Interviewer: What is the target, and where is the site?

Designer: It is phosphinothricin N-acetyltransferase from Victivallis vadensis. The site spans a strand near its N-terminus and a neighbouring helix. All structures and binding outcomes here are computed, and none is measured.

Interviewer: The target sequence is: MKQNEFHIRLATPNDGGSVAEIYNHYIANSTATFAEEPYPPEKMAEKIRRIREEHGVYLLVEAGDGAVAGFACADAFRNLGANRLAELSIYFAPPYTGRGWGEPLLKQLIAELRNDRFYAGLMAVITADNGPSLRFHRRFGFLDAGQWKNAACKHSRWCDVQVLQFPLFTPVP

The starting design, an 83-residue minibinder, is: MSEVRRLLAELKRRNPEARFVDADGNPLSDDEVVAALEAGEGSASQIRLLFRAETVTEEDFRLHRDMRRAAGLPAQFPVTVRR

A model of the two together, with the target as the first chain:
Amino acid sequence: MKQNEFHIRLATPNDGGSVAEIYNHYIANSTATFAEEPYPPEKMAEKIRRIREEHGVYLLVEAGDGAVAGFACADAFRNLGANRLAELSIYFAPPYTGRGWGEPLLKQLIAELRNDRFYAGLMAVITADNGPSLRFHRRFGFLDAGQWKNAACKHSRWCDVQVLQFPLFTPVP
Amino acid sequence: MSEVRRLLAELKRRNPEARFVDADGNPLSDDEVVAALEAGEGSASQIRLLFRAETVTEEDFRLHRDMRRAAGLPAQFPVTVRR
């Protein structure tokens, strides 16, 4: 396998442990996620299975050596029957950040969501002080969709939250 | 021309840097790619589509999906990307 290559594939429930390991790093060490408790591997496996059976998408990145390097998923933004917005989560394990792998991963996620034509928009919900993430999403084409003041409190620190939206399709009247 | 071959030609026209390679990374001819995809999942799993991160587009991912569907393969599939 070439060292500068990576593979994008669908996550399966068997990936729950590897995905949870990445996500739990950010739970413990950042405000990049609003979750505060470790996400159990079996709960991650269950989430992957549910998303595969519904309108969501769950993608995994493998590095050239087979290591799980990152993931991206889209799941319902609201738990309401009329909801047509998905929420994006995209994370890389620390050794694999800063390599420019996020853009192709997100392009494939969007291609899958557009093929399904269920969600009309993809939301990113990001702490307002996360400059790198905001630049990434804005450069990709996400549009500002409001800012929520003091919307999260993690590690005893209050955070404003920037909401961004990427259109997937425009409903025909 | 088969639908697989037609879609392969469109993918290459849109993204000239896209390549199908074998497990060792050696490039494959169009005839070899079409034959491998149309022979079924066993043969299709021995080749991979390589994109460059700098040039790959959403439409390239869609064309790859369409190509696999035309060959009777699972539409969602792994791809390889290089920086």

How do they meet?

Designer: The binder's third strand pairs with the target's, Val79 hydrogen bonding backbone to backbone with target Ile8, and Val81 with target Phe6. From the binder's fourth helix, Glu58, Phe61 and Arg65 face the target helix.

Interviewer: Each trial modifies the best design so far, the incumbent. What do R14Q, V21T and Q76D do?

Designer: Computed binding goes up, and this becomes the incumbent. Binder positions 14 and 21, in the first helix and first strand, have no steady target contact before or after. In a loop, Gln76 rests on target Leu10 and hydrogen bonds to Glu112, whereas Asp76 only grazes Leu10. Binder Val79 also loses its packing on Ile8. These contacts don't explain the gain, and no single mutation can be credited.

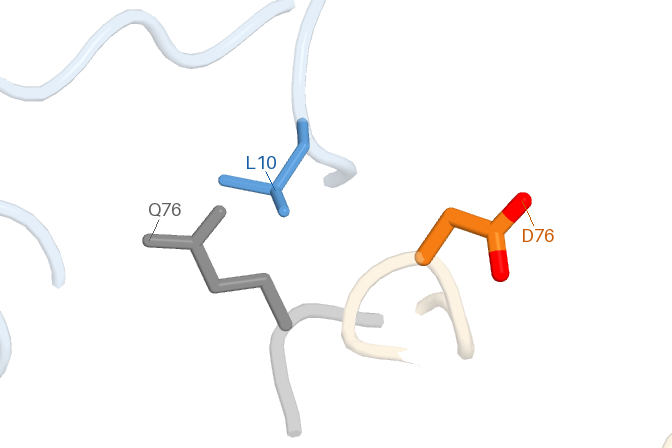
Q76D near target Leu10, with the old side chain gray, the new one orange and target residues blue. These views use one predicted model apiece and draw its polar contacts as dashes; only those that persist from model to model count as bonds in the text.

Interviewer: What about E58S, D76E and V79K?

Designer: Predicted binding is weaker. Serine gives up Glu58's salt bridge to target Arg114, and Glu76 merely brushes the target strand. The binder sits differently, with Lys79 hydrogen bonding to the backbone of target Glu54, His55 and Gly56 instead of pairing with Ile8. Losing either the bridge or the pairing could be responsible.

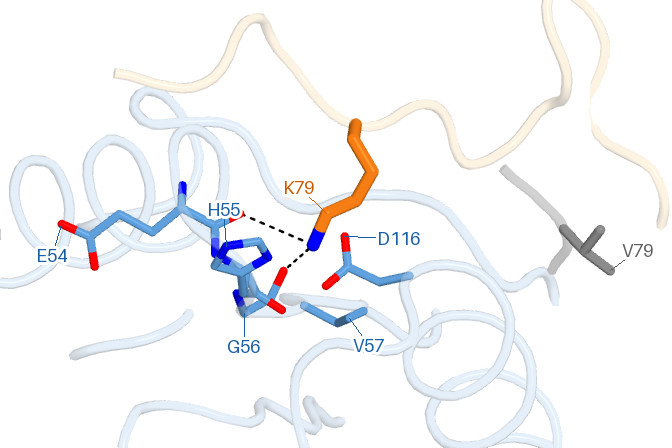
V79K with target Glu54, His55 and Gly56, the old binder laid onto the new pose.

Interviewer: And P78E with R83Q?

Designer: The predicted effect is positive, so both are carried forward. In the third strand, Pro78 hardly reaches the target, while Glu78 lies against target His7 and Arg9, though near the like charge of Glu62. At the binder's tip, Gln83 keeps arginine's hydrogen bonds to the backbones of target Asn4 and Arg99. Binder Asp76 gains a salt bridge to target Arg52, and binder Phe77 settles against Leu10 and Gln108. Removing proline may let the strand fit better, but the mutations aren't separated.

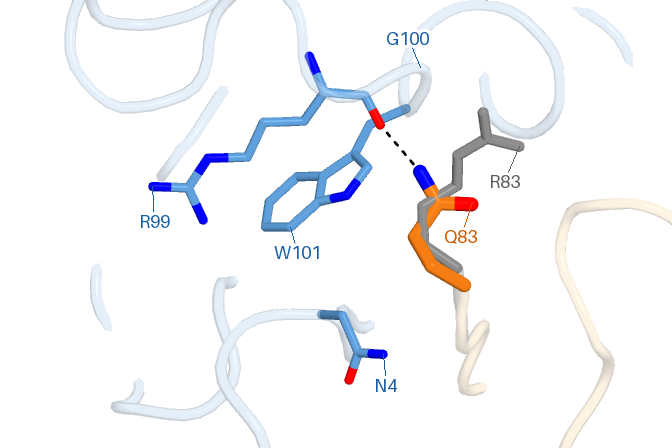
R83Q with target Asn4, Arg99, Gly100 and Trp101.

Interviewer: How does F61N fare?

Designer: Computed binding goes down sharply. The binder's Phe61 lies against target Lys107 and Gln108, and with asparagine no reliable pose emerges. Those polar residues have hydrocarbon stems, which a flat ring can presumably cover far better than a small amide.

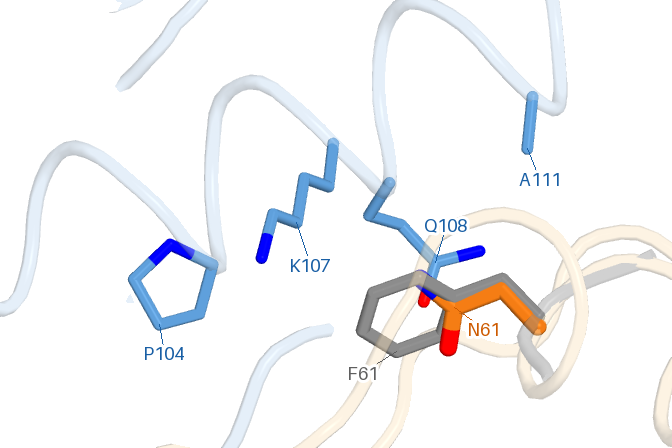
F61N laid onto the earlier pose, with target Pro104, Lys107, Gln108 and Ala111.

Interviewer: What happens with F77Y and V79H?

Designer: The modelled interaction gets much weaker. Binder Phe77 nestles among target Arg9, Leu10, Gln108 and Glu112, which tyrosine only skims. His79 loses valine's backbone pairing and packing with target Ile8, and binder Glu78 and Thr80 lose packing too. The strand appears to loosen, through either mutation or both.

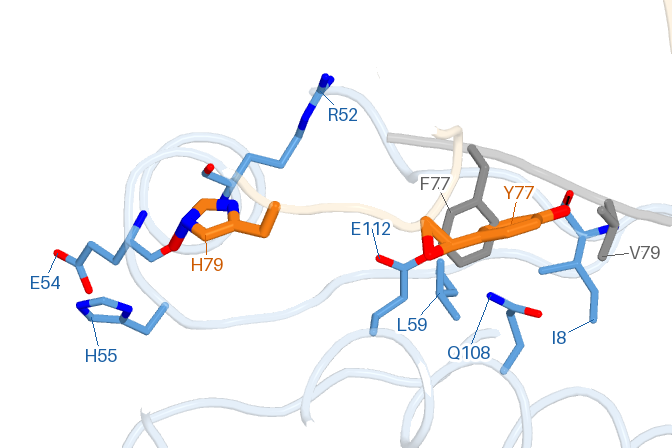
F77Y and V79H with target Ile8, Gln108 and Glu112, the old binder laid onto the new pose.

Interviewer: What does V81T do?

Designer: It makes a far poorer predicted binder. Val81 pairs with target Phe6 and tucks against both that ring and Pro104. Thr81 has no lasting contact, and the binder adopts another pose. Threonine has nearly valine's shape, so the likely problem is putting a hydroxyl in a nonpolar spot.

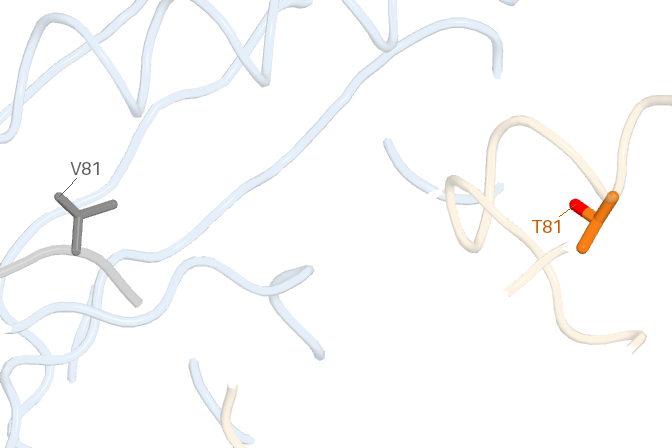
V81T, the old binder laid onto the new pose, with no target residue close enough to draw.

Interviewer: And F77W with E78L?

Designer: The predicted effect is negative. Trp77 makes only glancing contact with target Ile8 and Gln108, giving up phenylalanine's snug fit. Leu78 keeps target His7 but loses Arg9. The larger ring may not fit, although leucine could share the blame.

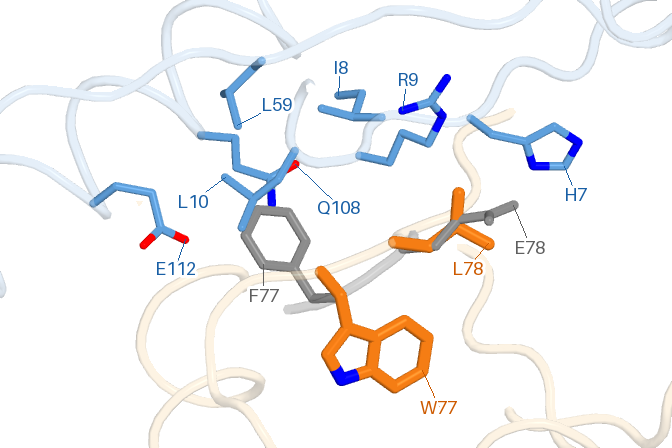
F77W and E78L with target His7, Ile8, Arg9, Leu10 and Gln108.

Interviewer: What comes of D76Y and Q83M?

Designer: Predicted binding is weaker. Tyr76 trades the salt bridge with target Arg52 for packing on Leu10, which binder Phe77 stops contacting. Met83 adds packing on target Phe6 and Gly100 but loses the hydrogen bond to Arg99's backbone. Binder Val56 also comes off target Pro104. The new nonpolar contacts apparently fail to repay these losses.

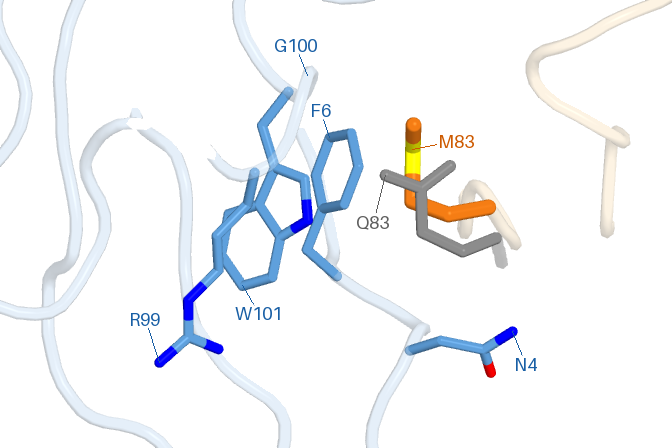
Q83M with target Asn4, Phe6, Arg99, Gly100 and Trp101.

Interviewer: How about V79S?

Designer: Computed binding drops steeply. Ser79 loses valine's pairing and packing with target Ile8, and the pose shifts. Binder Arg19 and Arg48 find salt bridges to target Glu5 and Glu62, while binder Val56 and Glu58 lose contacts on the target helix. Serine has the same backbone groups, so valine's branched, strand-favoring side chain probably helps hold them in place.

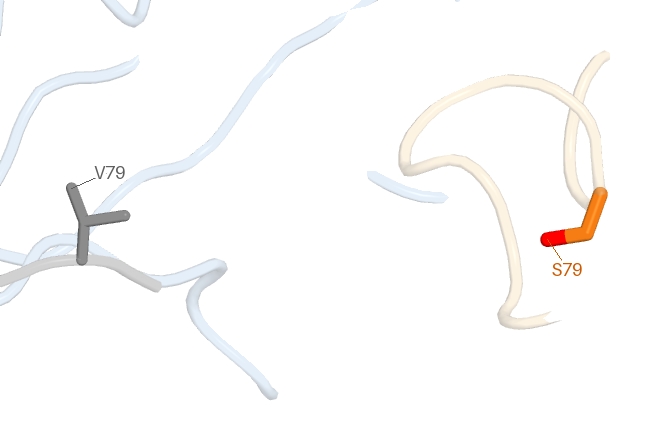
V79S, the old binder laid onto the new pose, with no target residue close enough to draw.

Interviewer: What does Q83N change?

Designer: Predicted binding is about the same, and the incumbent stays. The shorter amide keeps the hydrogen bonds to the backbones of target Asn4 and Arg99 but no longer leans on Trp101, suggesting that this packing matters little.

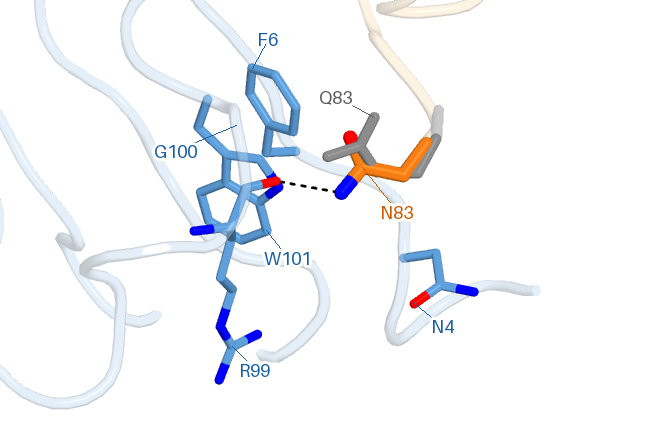
Q83N with target Asn4, Arg99 and Trp101.

Interviewer: And E78Q?

Designer: The modelled interaction gets stronger, making this the incumbent. Gln78 still lies against target His7 and now hydrogen bonds to it, though the packing on Arg9 goes. It also removes a negative charge near target Glu62. The new bond and the relief of repulsion plausibly both help.

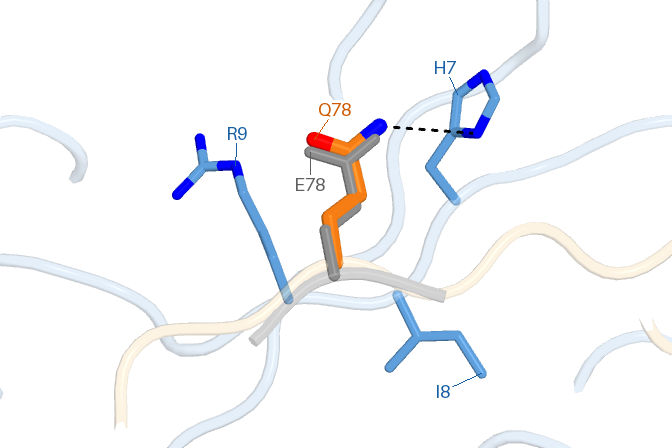
E78Q with target His7, Ile8 and Arg9.

Interviewer: What about F61R?

Designer: The predicted effect is strongly negative. Phenylalanine's packing on target Lys107 and Gln108 gives way to no dependable pose at all. Arginine is long but lacks the ring, and its charge would sit near Lys107, which may add to the cost.

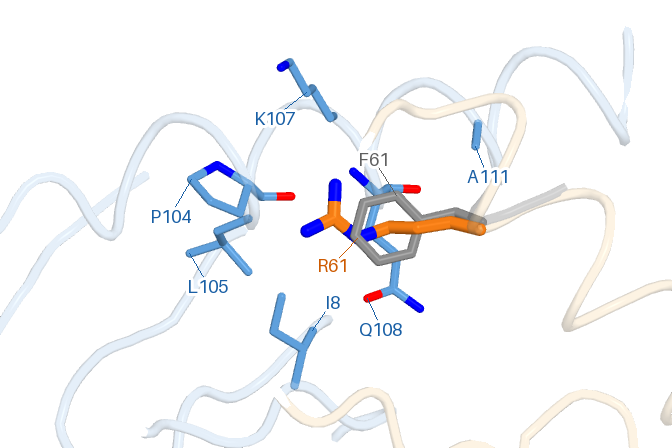
F61R laid onto the earlier pose, with target Pro104, Lys107, Gln108 and Ala111.

Interviewer: How do T80Q and V81Y fare?

Designer: Predicted binding is much weaker. Gln80 loses threonine's hydrogen bond to target His7 and its packing on Glu5. Tyr81 keeps valine's contacts, adding packing on target Ile8 and a hydrogen bond to Gln108. Further along, however, binder Arg82 leaves Glu5 and binder Gln83 unpairs from Asn4. The bulky ring may lift the strand's end, though its effect isn't isolated.

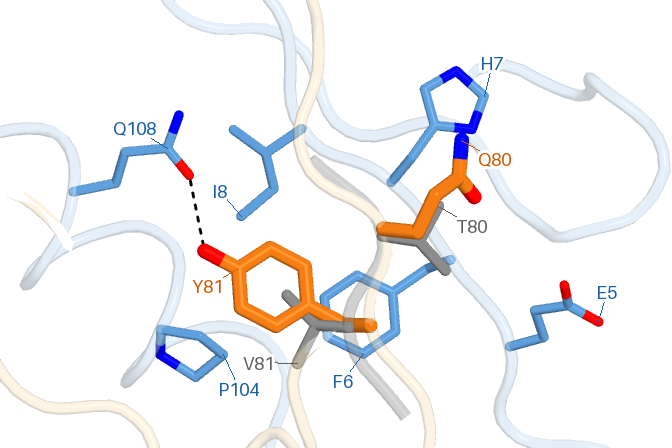
T80Q and V81Y with target Glu5, Phe6, His7, Ile8, Pro104 and Gln108.

Interviewer: What happens with F61R, V79I and V81T?

Designer: Computed binding goes down a long way. No trustworthy pose remains to replace Phe61's packing on the target helix or the valines' pairing with the target strand. F61R and V81T are each very costly alone, so this says little about isoleucine at 79.

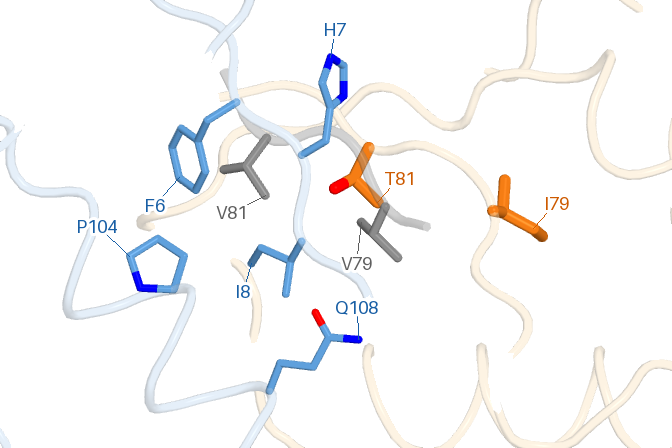
V79I and V81T laid onto the earlier pose, with target Phe6, His7, Ile8 and Pro104.

Interviewer: And R48Y?

Designer: The variant is a poorer predicted binder. Arg48, in the binder's second strand, forms a salt bridge with target Glu5 in the starting design but only brushes His7 in the incumbent. Tyr48 has no steady contact, while binder Arg65 and Gln83 gain packing on target Glu112 and Trp101. The contacts leave this decline unexplained.

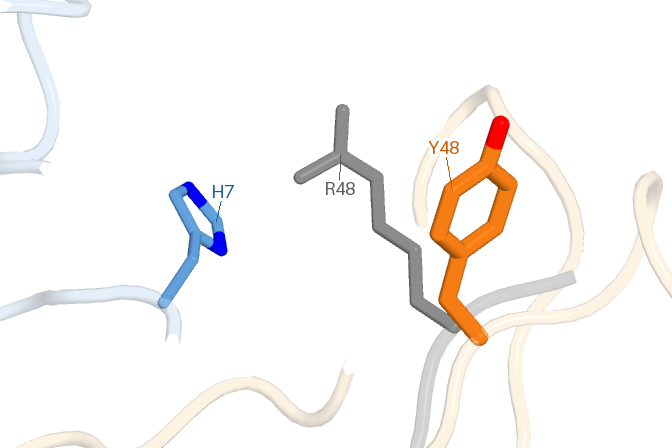
R48Y with target His7.

Interviewer: What do F61M and Q83H do?

Designer: The modelled interaction gets far weaker. The pose becomes too uncertain to say what replaces Phe61's packing or Gln83's bonds to target Asn4 and Arg99. Flexible methionine may be a poor substitute for the ring, but histidine could contribute too.

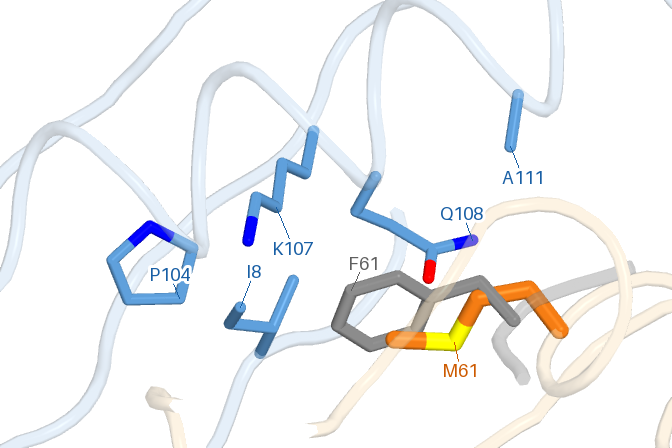
F61M with target Pro104, Lys107, Gln108 and Ala111.

Interviewer: How about F61W and Q78I?

Designer: Predicted binding is much weaker, again without a reliable pose. Tryptophan puts a bulkier ring where Phe61 meets target Lys107 and Gln108, and isoleucine cannot make Gln78's side-chain hydrogen bond to target His7. Either could matter.

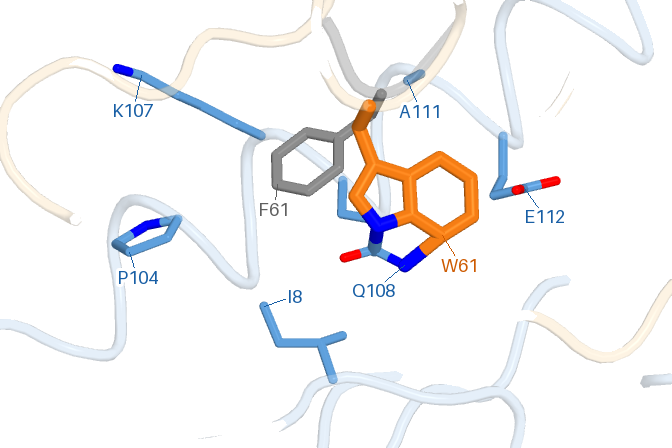
F61W with target Pro104, Lys107, Gln108 and Ala111.

Interviewer: Which design comes out best overall?

Designer: The incumbent carrying R14Q, V21T, Q76D, P78Q and R83Q. It is a far better predicted binder than the start, with a confidently modelled interface. Its sequence is: MSEVRRLLAELKRQNPEARFTDADGNPLSDDEVVAALEAGEGSASQIRLLFRAETVTEEDFRLHRDMRRAAGLPADFQVTVRQ

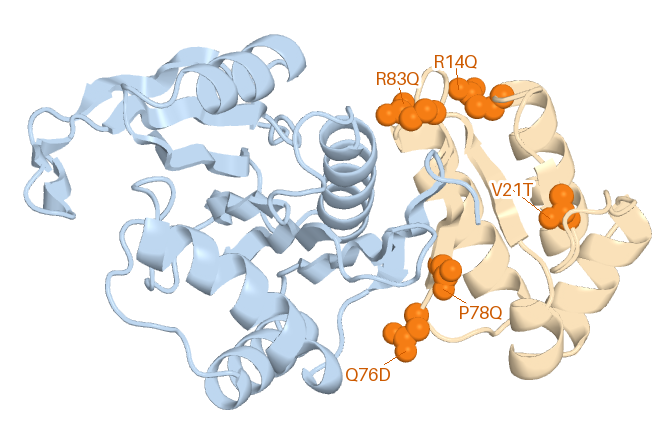
The final complex, with the target pale blue, the binder pale orange and side chains that differ from the start as orange spheres.

Interviewer: So what does this target want from a binder?

Designer: The predictions favor a strand paired with target Asn4, Phe6 and Ile8, with compact, nonpolar valines at binder positions 79 and 81. They also favor phenylalanine at 61, against target Lys107 and Gln108. Single polar substitutions at these three positions are all very costly to predicted binding. Phenylalanine at 77 seems to suit the patch by target Leu10, though larger rings are tried only alongside other mutations.

Around this core, they favor glutamine over glutamate at 78, beside target His7, and accept either amide at 83. The best design also keeps Arg48, Thr80 against target His7, and salt bridges from binder Glu58, Arg65 and Asp76 to target Arg114, Glu112 and Arg52, respectively, although those bridges are never tested singly. The predictions argue against negative charge near target Glu62, and against gaining contacts at the expense of the strand pairing.